The target, a putative peptidase from an unclassified Caudoviricetes phage, had the sequence: MIPVVGPVVQNPSIRHPAVDIACIPGSEVRAMANGHGTFHWDHDMGWVFTQGNISISHLDHKGVDRFYTVGEVISACGSTGRLSAGPHVHIEGPPEVLSRF

The starting design, a minibinder of 69 residues, had the sequence: SLSFSERFFRRFMARQRPLMKEYMKELKDKGLSKEEKKEKRKEVLAKMKAAHDEVKAEVEREDEERARQ

Structure prediction before any mutation:
């Protein structure tokens, strides 16, 4: 499941174990898995959604902590947090998740 | 020195930020219909993809230049 519409702008590497997808501010961001999801604020990463071992960062706003199914809207593309250089999402997860991009 | 990926990401984001700022201003200042917003999002996405390709080519040319020095 691709969580947001936009081009991949950074691939996983040793120095960046994540995928960055550039997106239009306000674009819907969707859950990549089934399971309970929670939101927290991080100074560097902004609004962060966590679901199991998957995280999606720099979100526009805090969503609702609840169970999500794959494809459900969780939040929107933002640029929150000190480390965001512009509108995108930063996705961390296991290799089988990151290899989908 | 920065890697290819880091140079690409930073340069792309520098191109994207003003594009997105202009888009967001237009949404606020104009009373766009739902269909007009949808069409505008398609236009902005296309510009983003074009910028992606342009920045990639720029960084690739820089690496080729550095290899010759």
């Amino acid at each position: 499941m691709i969580p947001v519409v936009g081009p991949v702008v950074q691939n996983p590497s040793i120095r960046h174990p994540a995928v960055d997808i550039a997106c239009i501010p306000g674009s819907e961001v969707r859950a990549m898995a089934n399971g309970h999801g929670t939101f927290h604020w991080d100074h560097d990463m902004g609004w962060v959604f966590t679901q199991g071992n998957i995280s999606i960062s720099h979100l526009d706003h805090k969503g609702v902590d609840r169970f999500y199914t794959v494809g459900e809207v969780i939040s929107a593309c933002g640029s929150t947090g000190r480390l965001s250089a512009g509108p995108h999402v930063h996705i961390e997860g296991p290799p089988e998740v990151l290899s989908r991009f | 020195s920065l890697s290819f990926s880091e140079r690409f990401f930073r340069r792309f984001m520098a191109r994207q930020r003003p594009l997105m700022k202009e888009y967001m201003k237009e949404l606020k200042d104009k009373g766009l219909s739902k269909e007009e917003k949808k069409e505008k999002r398609k236009e902005v996405l296309a510009k983003m993809k074009a910028a992606h390709d342009e920045v990639k080519a720029e960084v690739e040319r820089e690496d080729e230049e550095r290899a010759r020095q």

The site was made mostly of loops and was largely nonpolar. One stretch of the target ran from Val5 to Gln10, another from Asp20 to Pro25, and a third from Ala85 to His88, with Asp20, Ala22 and His88 lying in strands. The binder laid two helices against this surface. The first reached all three stretches, while the second met the region around the target's Val5, Pro7 and Ile24.

All structures and binding outcomes here are predictions drawn from computed models of the interface, not measurements. Each variant was compared with the parent sequence, meaning the best design up to that point.

## Tyrosine at position 16

The binder bearing the glutamine 16 to tyrosine mutation was predicted to hold the target far more weakly than the parent sequence. Gln16, in the first helix, had rested against the target's Pro87 and formed a hydrogen bond with its backbone. With tyrosine, no reliable binding arrangement emerged. A rigid aromatic ring probably could not fit where the slender amide had approached the loop.

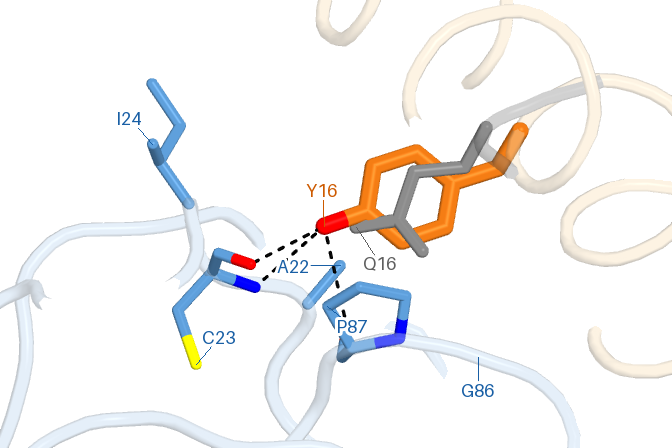
Glutamine 16 to tyrosine near the target's Ala22, Cys23, Ile24, Gly86 and Pro87, with the old side chain gray, the new one orange and target residues blue. Only one of the repeated predictions is pictured each time, with dashes for its possible hydrogen bonds; the text counts only contacts that most of the models share.

## Arginine at position 24

Following the mutation of methionine 24 to arginine, the target was expected to be bound much less well than by the parent sequence. Both side chains lay against the target's Pro25 from the first helix, so the contacts alone did not explain the loss. Possibly the large, charged end of arginine was a poor neighbor for the nonpolar proline ring.

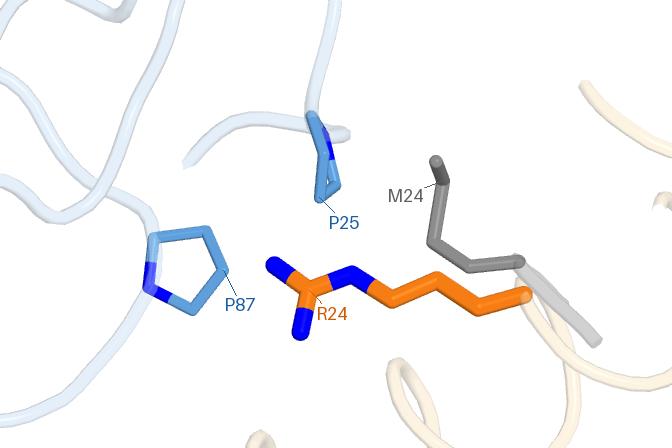
Methionine 24 to arginine, with the target's Pro25 and Pro87.

## Tyrosine at position 48

According to the prediction, the methionine 48 to tyrosine variant bound far worse than the parent sequence. From the second helix, Met48 had bridged two stretches of the target, touching Pro7 on one and Ala22 and Cys23 on the other. The variant could not be placed on the target with confidence. Methionine can bend to follow an uneven surface, whereas the broad tyrosine ring may have held the helix away.

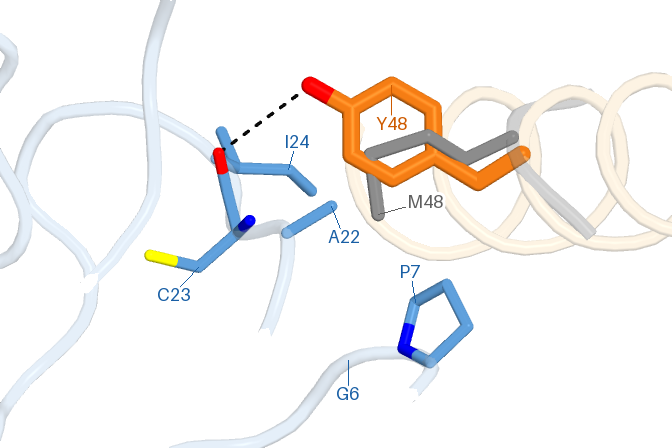
Methionine 48 to tyrosine, with the target's Gly6, Pro7, Ala22, Cys23 and Ile24.

## Leucine at position 12

In the phenylalanine 12 to leucine variant, the modelled association was much weaker than in the parent sequence. Phe12, in the first helix, had covered the target's Val9 and Ala22, and without it the complex had no well-defined geometry. Leucine preserved the nonpolar character, which suggested that the reach and flat face of the ring were needed to span these small side chains.

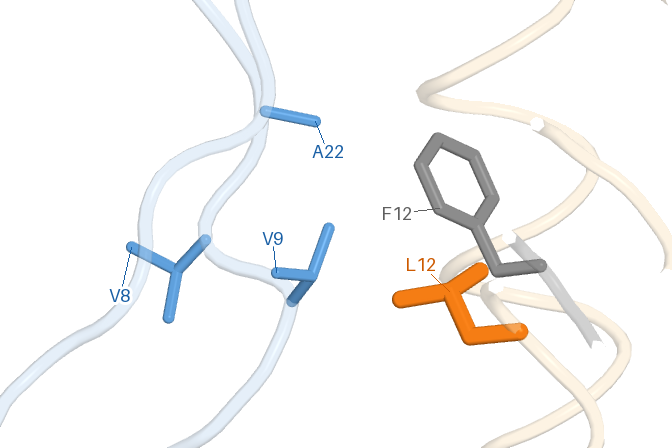
Phenylalanine 12 to leucine, with the target's Val8, Val9 and Ala22.

## Valine at position 24

For the methionine 24 to valine variant, expected binding was about on par with that of the parent sequence. Valine, although shorter, still met the target's Pro25, so a compact nonpolar group appeared to be enough here. With no clear gain, methionine was retained.

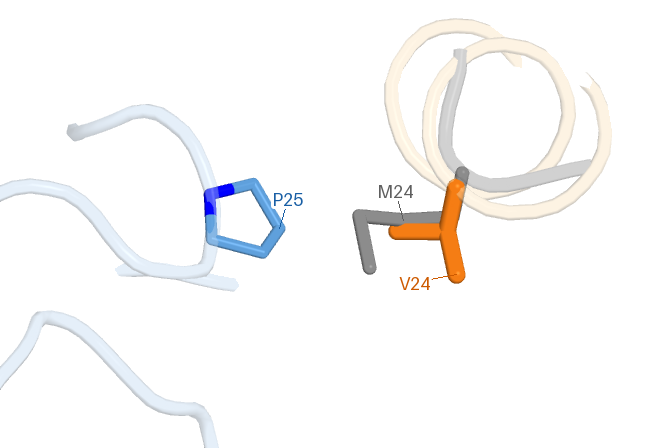
Methionine 24 to valine, with the target's Pro25.

## Tyrosine at position 24

The methionine 24 to tyrosine variant was predicted to be a far weaker binder than the parent sequence. Tyrosine kept the contact with the target's Pro25, but elsewhere the binder's Arg17 lost its hydrogen bond to the backbone of the target's Ala85, and the binder's Met20 came away from the target's Ile24. The ring may have displaced the first helix. Taken together, the results at this position pointed to a preference for a nonpolar side chain of modest bulk.

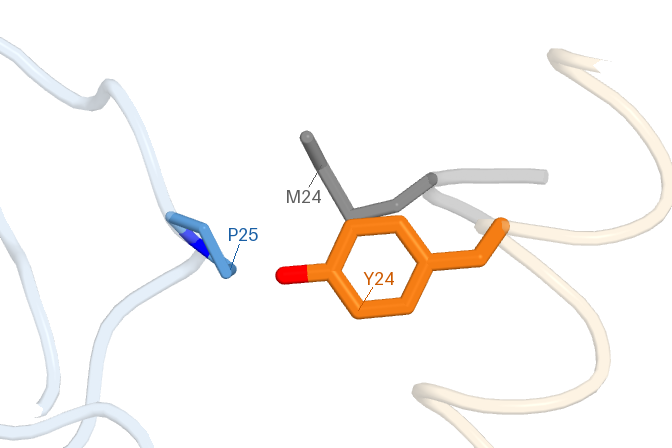
Methionine 24 to tyrosine, with the target's Pro25.

## Methionine at position 16

The binder carrying glutamine 16 to methionine adhered less well in the model than the parent sequence. Methionine made no lasting contact with the target, giving up both the packing on Pro87 and the hydrogen bond to its backbone. It resembles glutamine in size and flexibility but lacks the amide, which may explain why it was accommodated more readily than tyrosine yet still fell short.

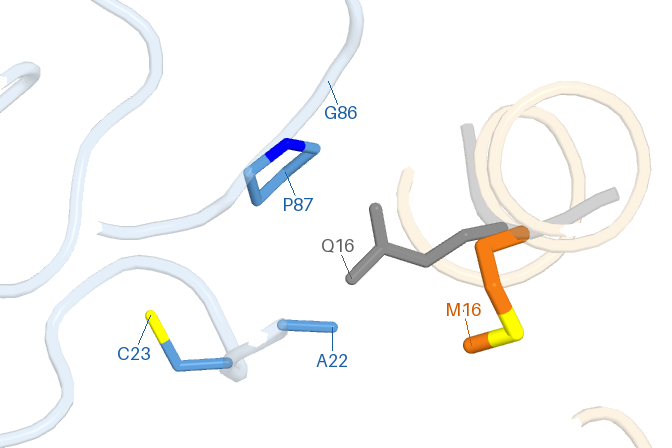
Glutamine 16 to methionine, with the target's Ala22, Cys23, Gly86 and Pro87.

## Isoleucine at position 9

After the mutation of phenylalanine 9 to isoleucine, the target was predicted to be held far less firmly than by the parent sequence. Phe9, early in the first helix, had lain across the target's Val9, Gln10 and Asp20. The variant yielded no trustworthy model of the complex. Isoleucine is shorter and branches close to the backbone, so it probably could not cover the same ground.

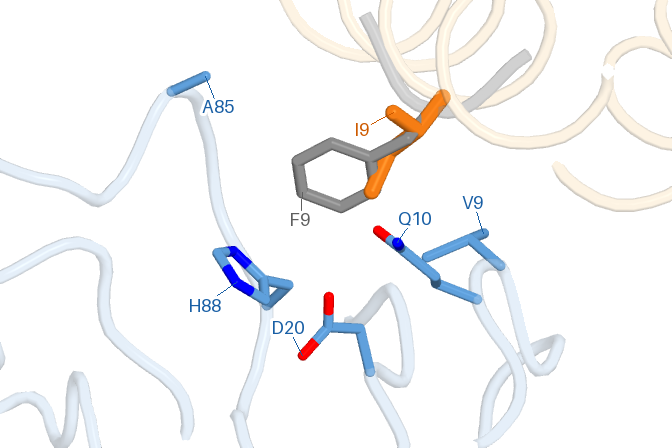
Phenylalanine 9 to isoleucine, with the target's Val9, Gln10, Asp20, Ala85 and His88.

## Leucine at position 9

By prediction, the phenylalanine 9 to leucine variant also bound much worse than the parent sequence. Again the placement on the target became uncertain once the ring over Val9, Gln10 and Asp20 was gone. Leucine suits a helix better than isoleucine does, so the likelier shared shortcoming was the missing aromatic surface.

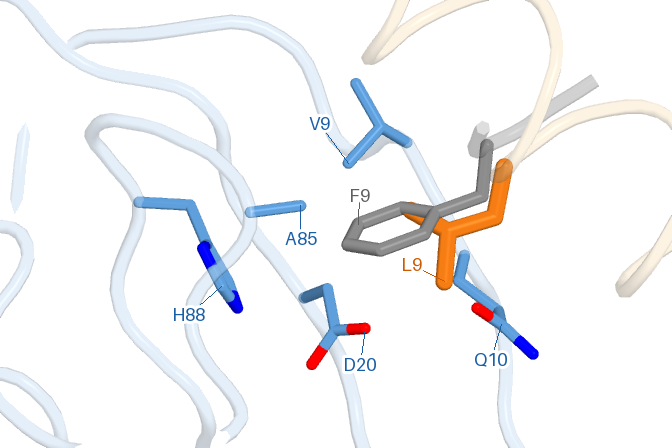
Phenylalanine 9 to leucine, with the target's Val9, Gln10, Asp20, Ala85 and His88.

## Lysine at position 17

In the arginine 17 to lysine variant, the computed interaction was weaker than in the parent sequence. Arg17, in the first helix, had formed a hydrogen bond with the backbone of the target's Ala85 and rested on Gly86, whereas lysine found no stable partner. Since the positive charge was unchanged, the difference probably lay in arginine's longer reach and flat guanidinium group, which can donate hydrogen bonds while lying along an exposed backbone.

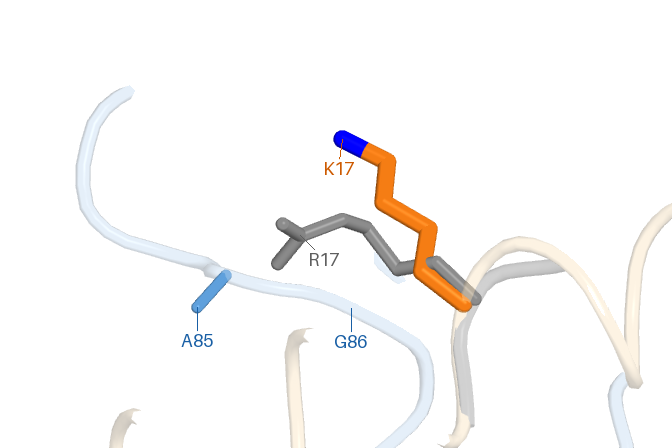
Arginine 17 to lysine, with the target's Ala85 and Gly86.

## Arginine at position 48

For the methionine 48 to arginine variant, binding was expected to be far weaker than with the parent sequence. The nonpolar bridge across the target's Pro7, Ala22 and Cys23 gave way to a complex with no dependable arrangement. Arginine is flexible, but it would have brought a charge onto a patch with nothing to balance it. Like tyrosine, it was also larger and more polar than methionine, and either property could have mattered.

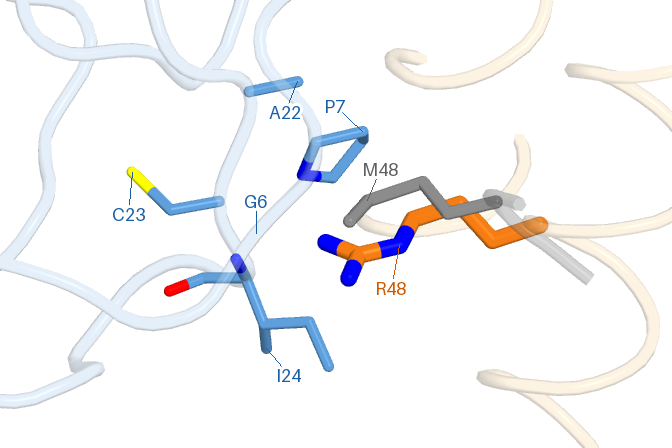
Methionine 48 to arginine, with the target's Gly6, Pro7, Ala22, Cys23 and Ile24.

## Arginine at position 16

The glutamine 16 to arginine variant was modelled as a much poorer binder than the parent sequence. Arginine could in principle have replaced the hydrogen bond to the backbone of the target's Pro87, but no convincing bound structure was obtained. Both large replacements at this position fared worse than methionine, suggesting that space beside the loop was limited.

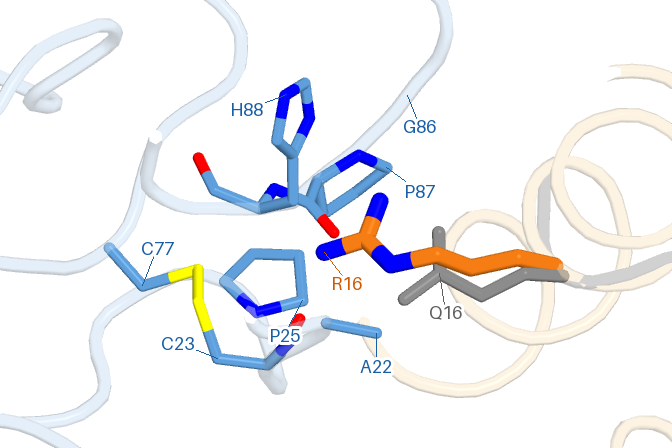
Glutamine 16 to arginine, with the variant laid onto the parent's pose near the target's Ala22, Cys23, Pro25, Cys77, Gly86, Pro87 and His88.

## Arginine at position 37

The binder bearing lysine 37 to arginine was predicted to attach about as well as the parent sequence. Neither side chain engaged the target consistently from this point in the second helix. An exchange of positive residues away from the interface had little to alter, and it was not carried forward.

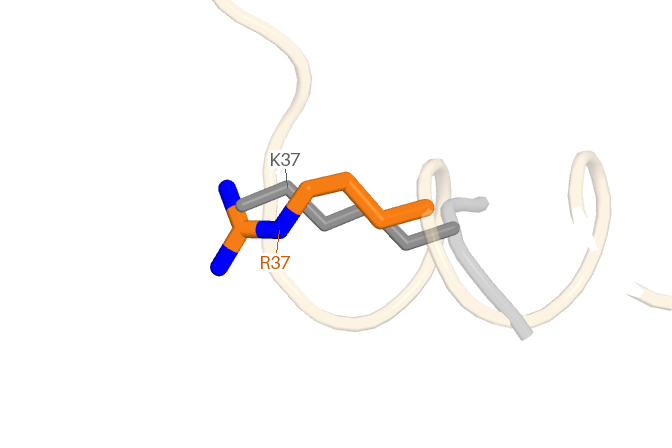
Lysine 37 to arginine, with no target residue close enough to be drawn.

## Lysine at position 23

Following the mutation of tyrosine 23 to lysine, the target was expected to be bound far more weakly than by the parent sequence. Tyr23, in the first helix, had leaned on the target's Ile24. Lysine did not maintain that contact, and the binder's Met20 also lost its hold on the target's Pro87. The ring seemed both to cover the isoleucine and to steady the packing one helical turn away, tasks ill suited to a mobile, charged chain.

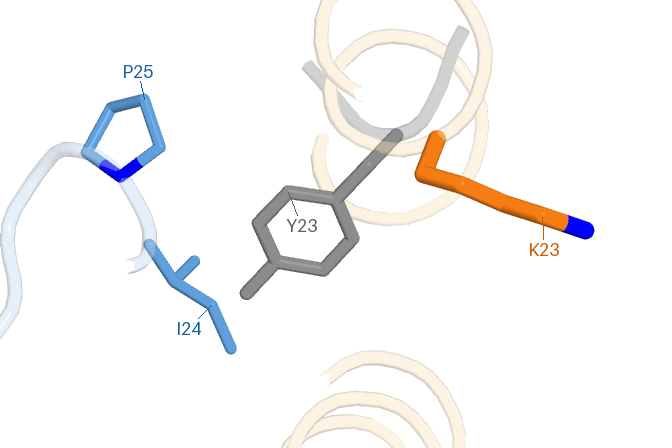
Tyrosine 23 to lysine, with the target's Ile24 and Pro25.

## Glutamate at position 9

According to the model, the phenylalanine 9 to glutamate variant bound far worse than the parent sequence. No credible docking geometry remained. Glutamate removed the ring from the target's Val9 and Gln10 and would have placed a negative charge near its Asp20. Repulsion may have contributed, although the uncharged replacements indicated that losing the ring was damaging enough.

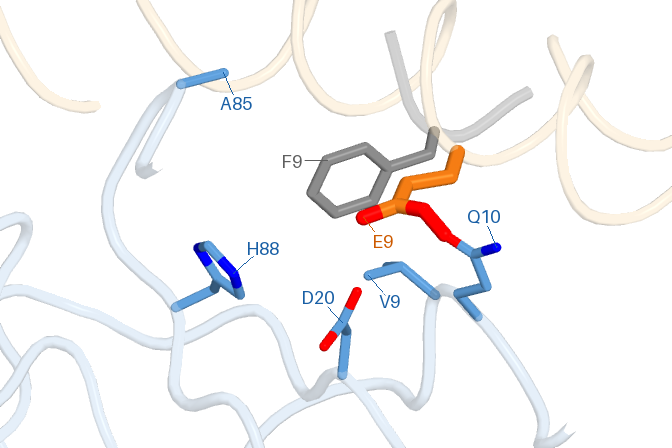
Phenylalanine 9 to glutamate, with the target's Val9, Gln10, Asp20, Ala85 and His88.

## Glycine at position 5

In the serine 5 to glycine variant, the predicted association was stronger than in the parent sequence. Ser5, near the start of the first helix, had made no persistent contact, and glycine only grazed the target's Gln10. So faint a contact did not account for the gain, though removing the side chain may have let the helix end settle more comfortably. This variant became the parent sequence.

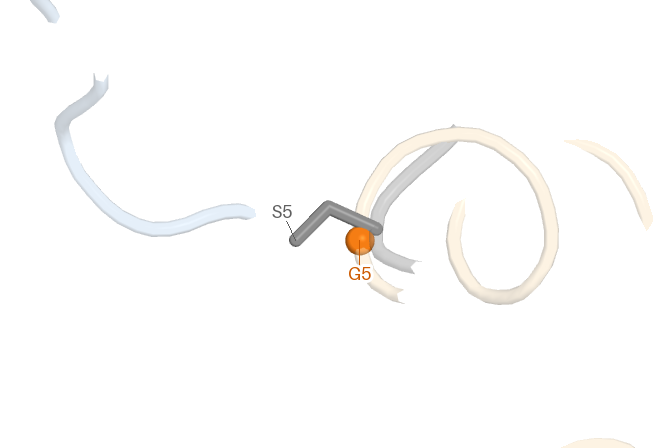
Serine 5 to glycine, with no target residue close enough to be drawn.

## Phenylalanine at position 49

For the lysine 49 to phenylalanine variant, binding was expected to be stronger than with the parent sequence, which now carried Gly5. Lys49, in the second helix, had not engaged the target steadily, whereas phenylalanine settled on the target's Gly6 and Pro7. Glycine leaves its backbone exposed and proline offers a ring to stack against, making both good partners for an aromatic face.

The binder's Leu45 and Met48 also gained contact with the target's Ile24, while the binder's Gln16 lost its hydrogen bond to the target's Pro87. The added nonpolar packing apparently outweighed that loss. The mutation was kept, giving a new parent sequence.

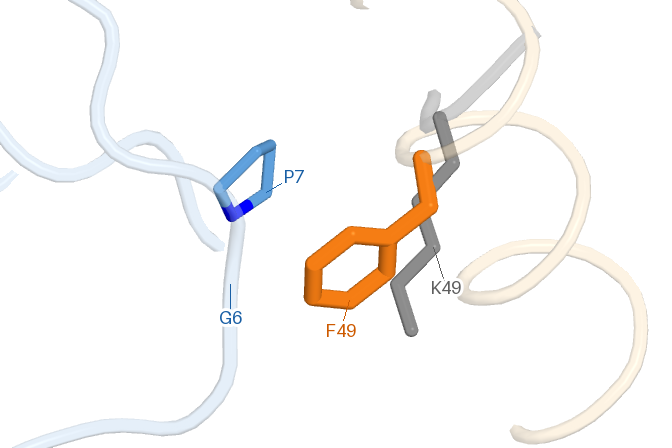
Lysine 49 to phenylalanine, with the target's Gly6 and Pro7.

## Lysine at position 35

The glutamate 35 to lysine variant was predicted to be about as effective a binder as the parent sequence. Neither residue made steady contact with the target from this position in the second helix, which probably explained why even a reversal of charge mattered so little. Glutamate was retained.

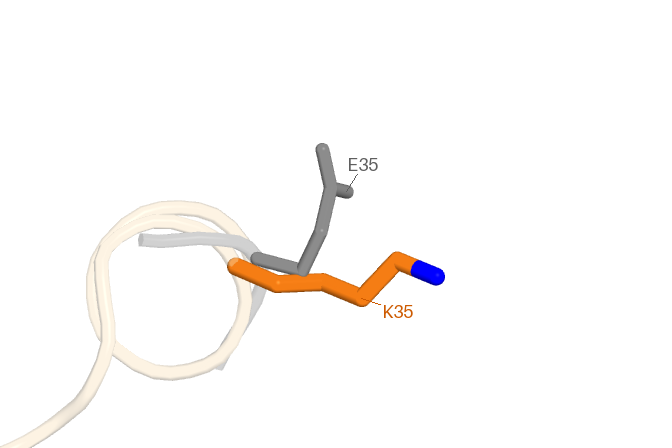
Glutamate 35 to lysine, with no target residue close enough to be drawn.

## The resulting design

The best design overall combined serine 5 to glycine with lysine 49 to phenylalanine, and had the sequence: SLSFGERFFRRFMARQRPLMKEYMKELKDKGLSKEEKKEKRKEVLAKMFAAHDEVKAEVEREDEERARQ

It was predicted to bind better than the starting design, with a confidently modelled interface. That model also showed a salt bridge from the binder's Glu6 to the target's Arg15 and a hydrogen bond from the binder's Arg41 to the target's Ser27, although no variant tested their contributions.

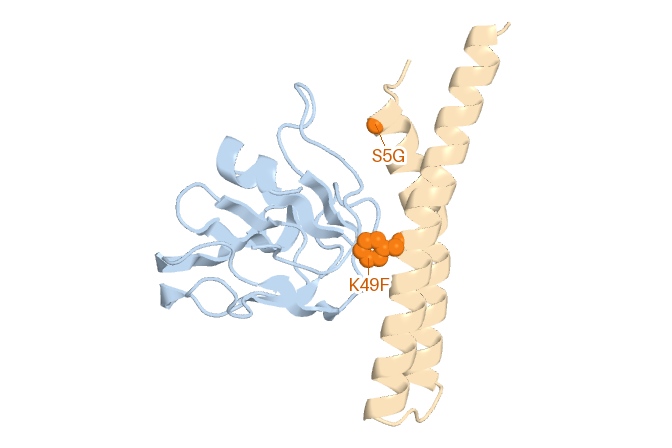
The whole final complex, with the target pale blue, the binder pale orange and the side chains that differ from the start shown as orange spheres.

## What the target favored

The predictions favored broad nonpolar coverage of the target's small side chains and prolines. Aromatic rings were preferred at binder positions 9 and 12, around the target's Val9, at 23, against its Ile24, and at 49, over its Gly6 and Pro7. Flexible methionine suited position 48, between the target's Pro7 and Ala22, and either methionine or valine served at 24. The binder's Phe8, Met13, Met20, Val44, Leu45 and His52 completed the interface but were not varied.

Beside the target's loop from Ala85 to Pro87, the models preferred arginine at binder position 17 for its backbone hydrogen bond. Glutamine was the best residue tried at 16, although its own hydrogen bond did not survive in the final design. Glycine was favored over serine at 5 for unclear reasons, while the mutations at 35 and 37 made little difference.

The predictions argued against trading the rings at 9 and 12 for aliphatic chains, forcing bulky residues into 16, 24 or 48, and placing charges at 9, 16, 23, 24 or 48. The one gain with a clear structural explanation came from leaving the existing packing in place and extending it with a ring at a previously idle position.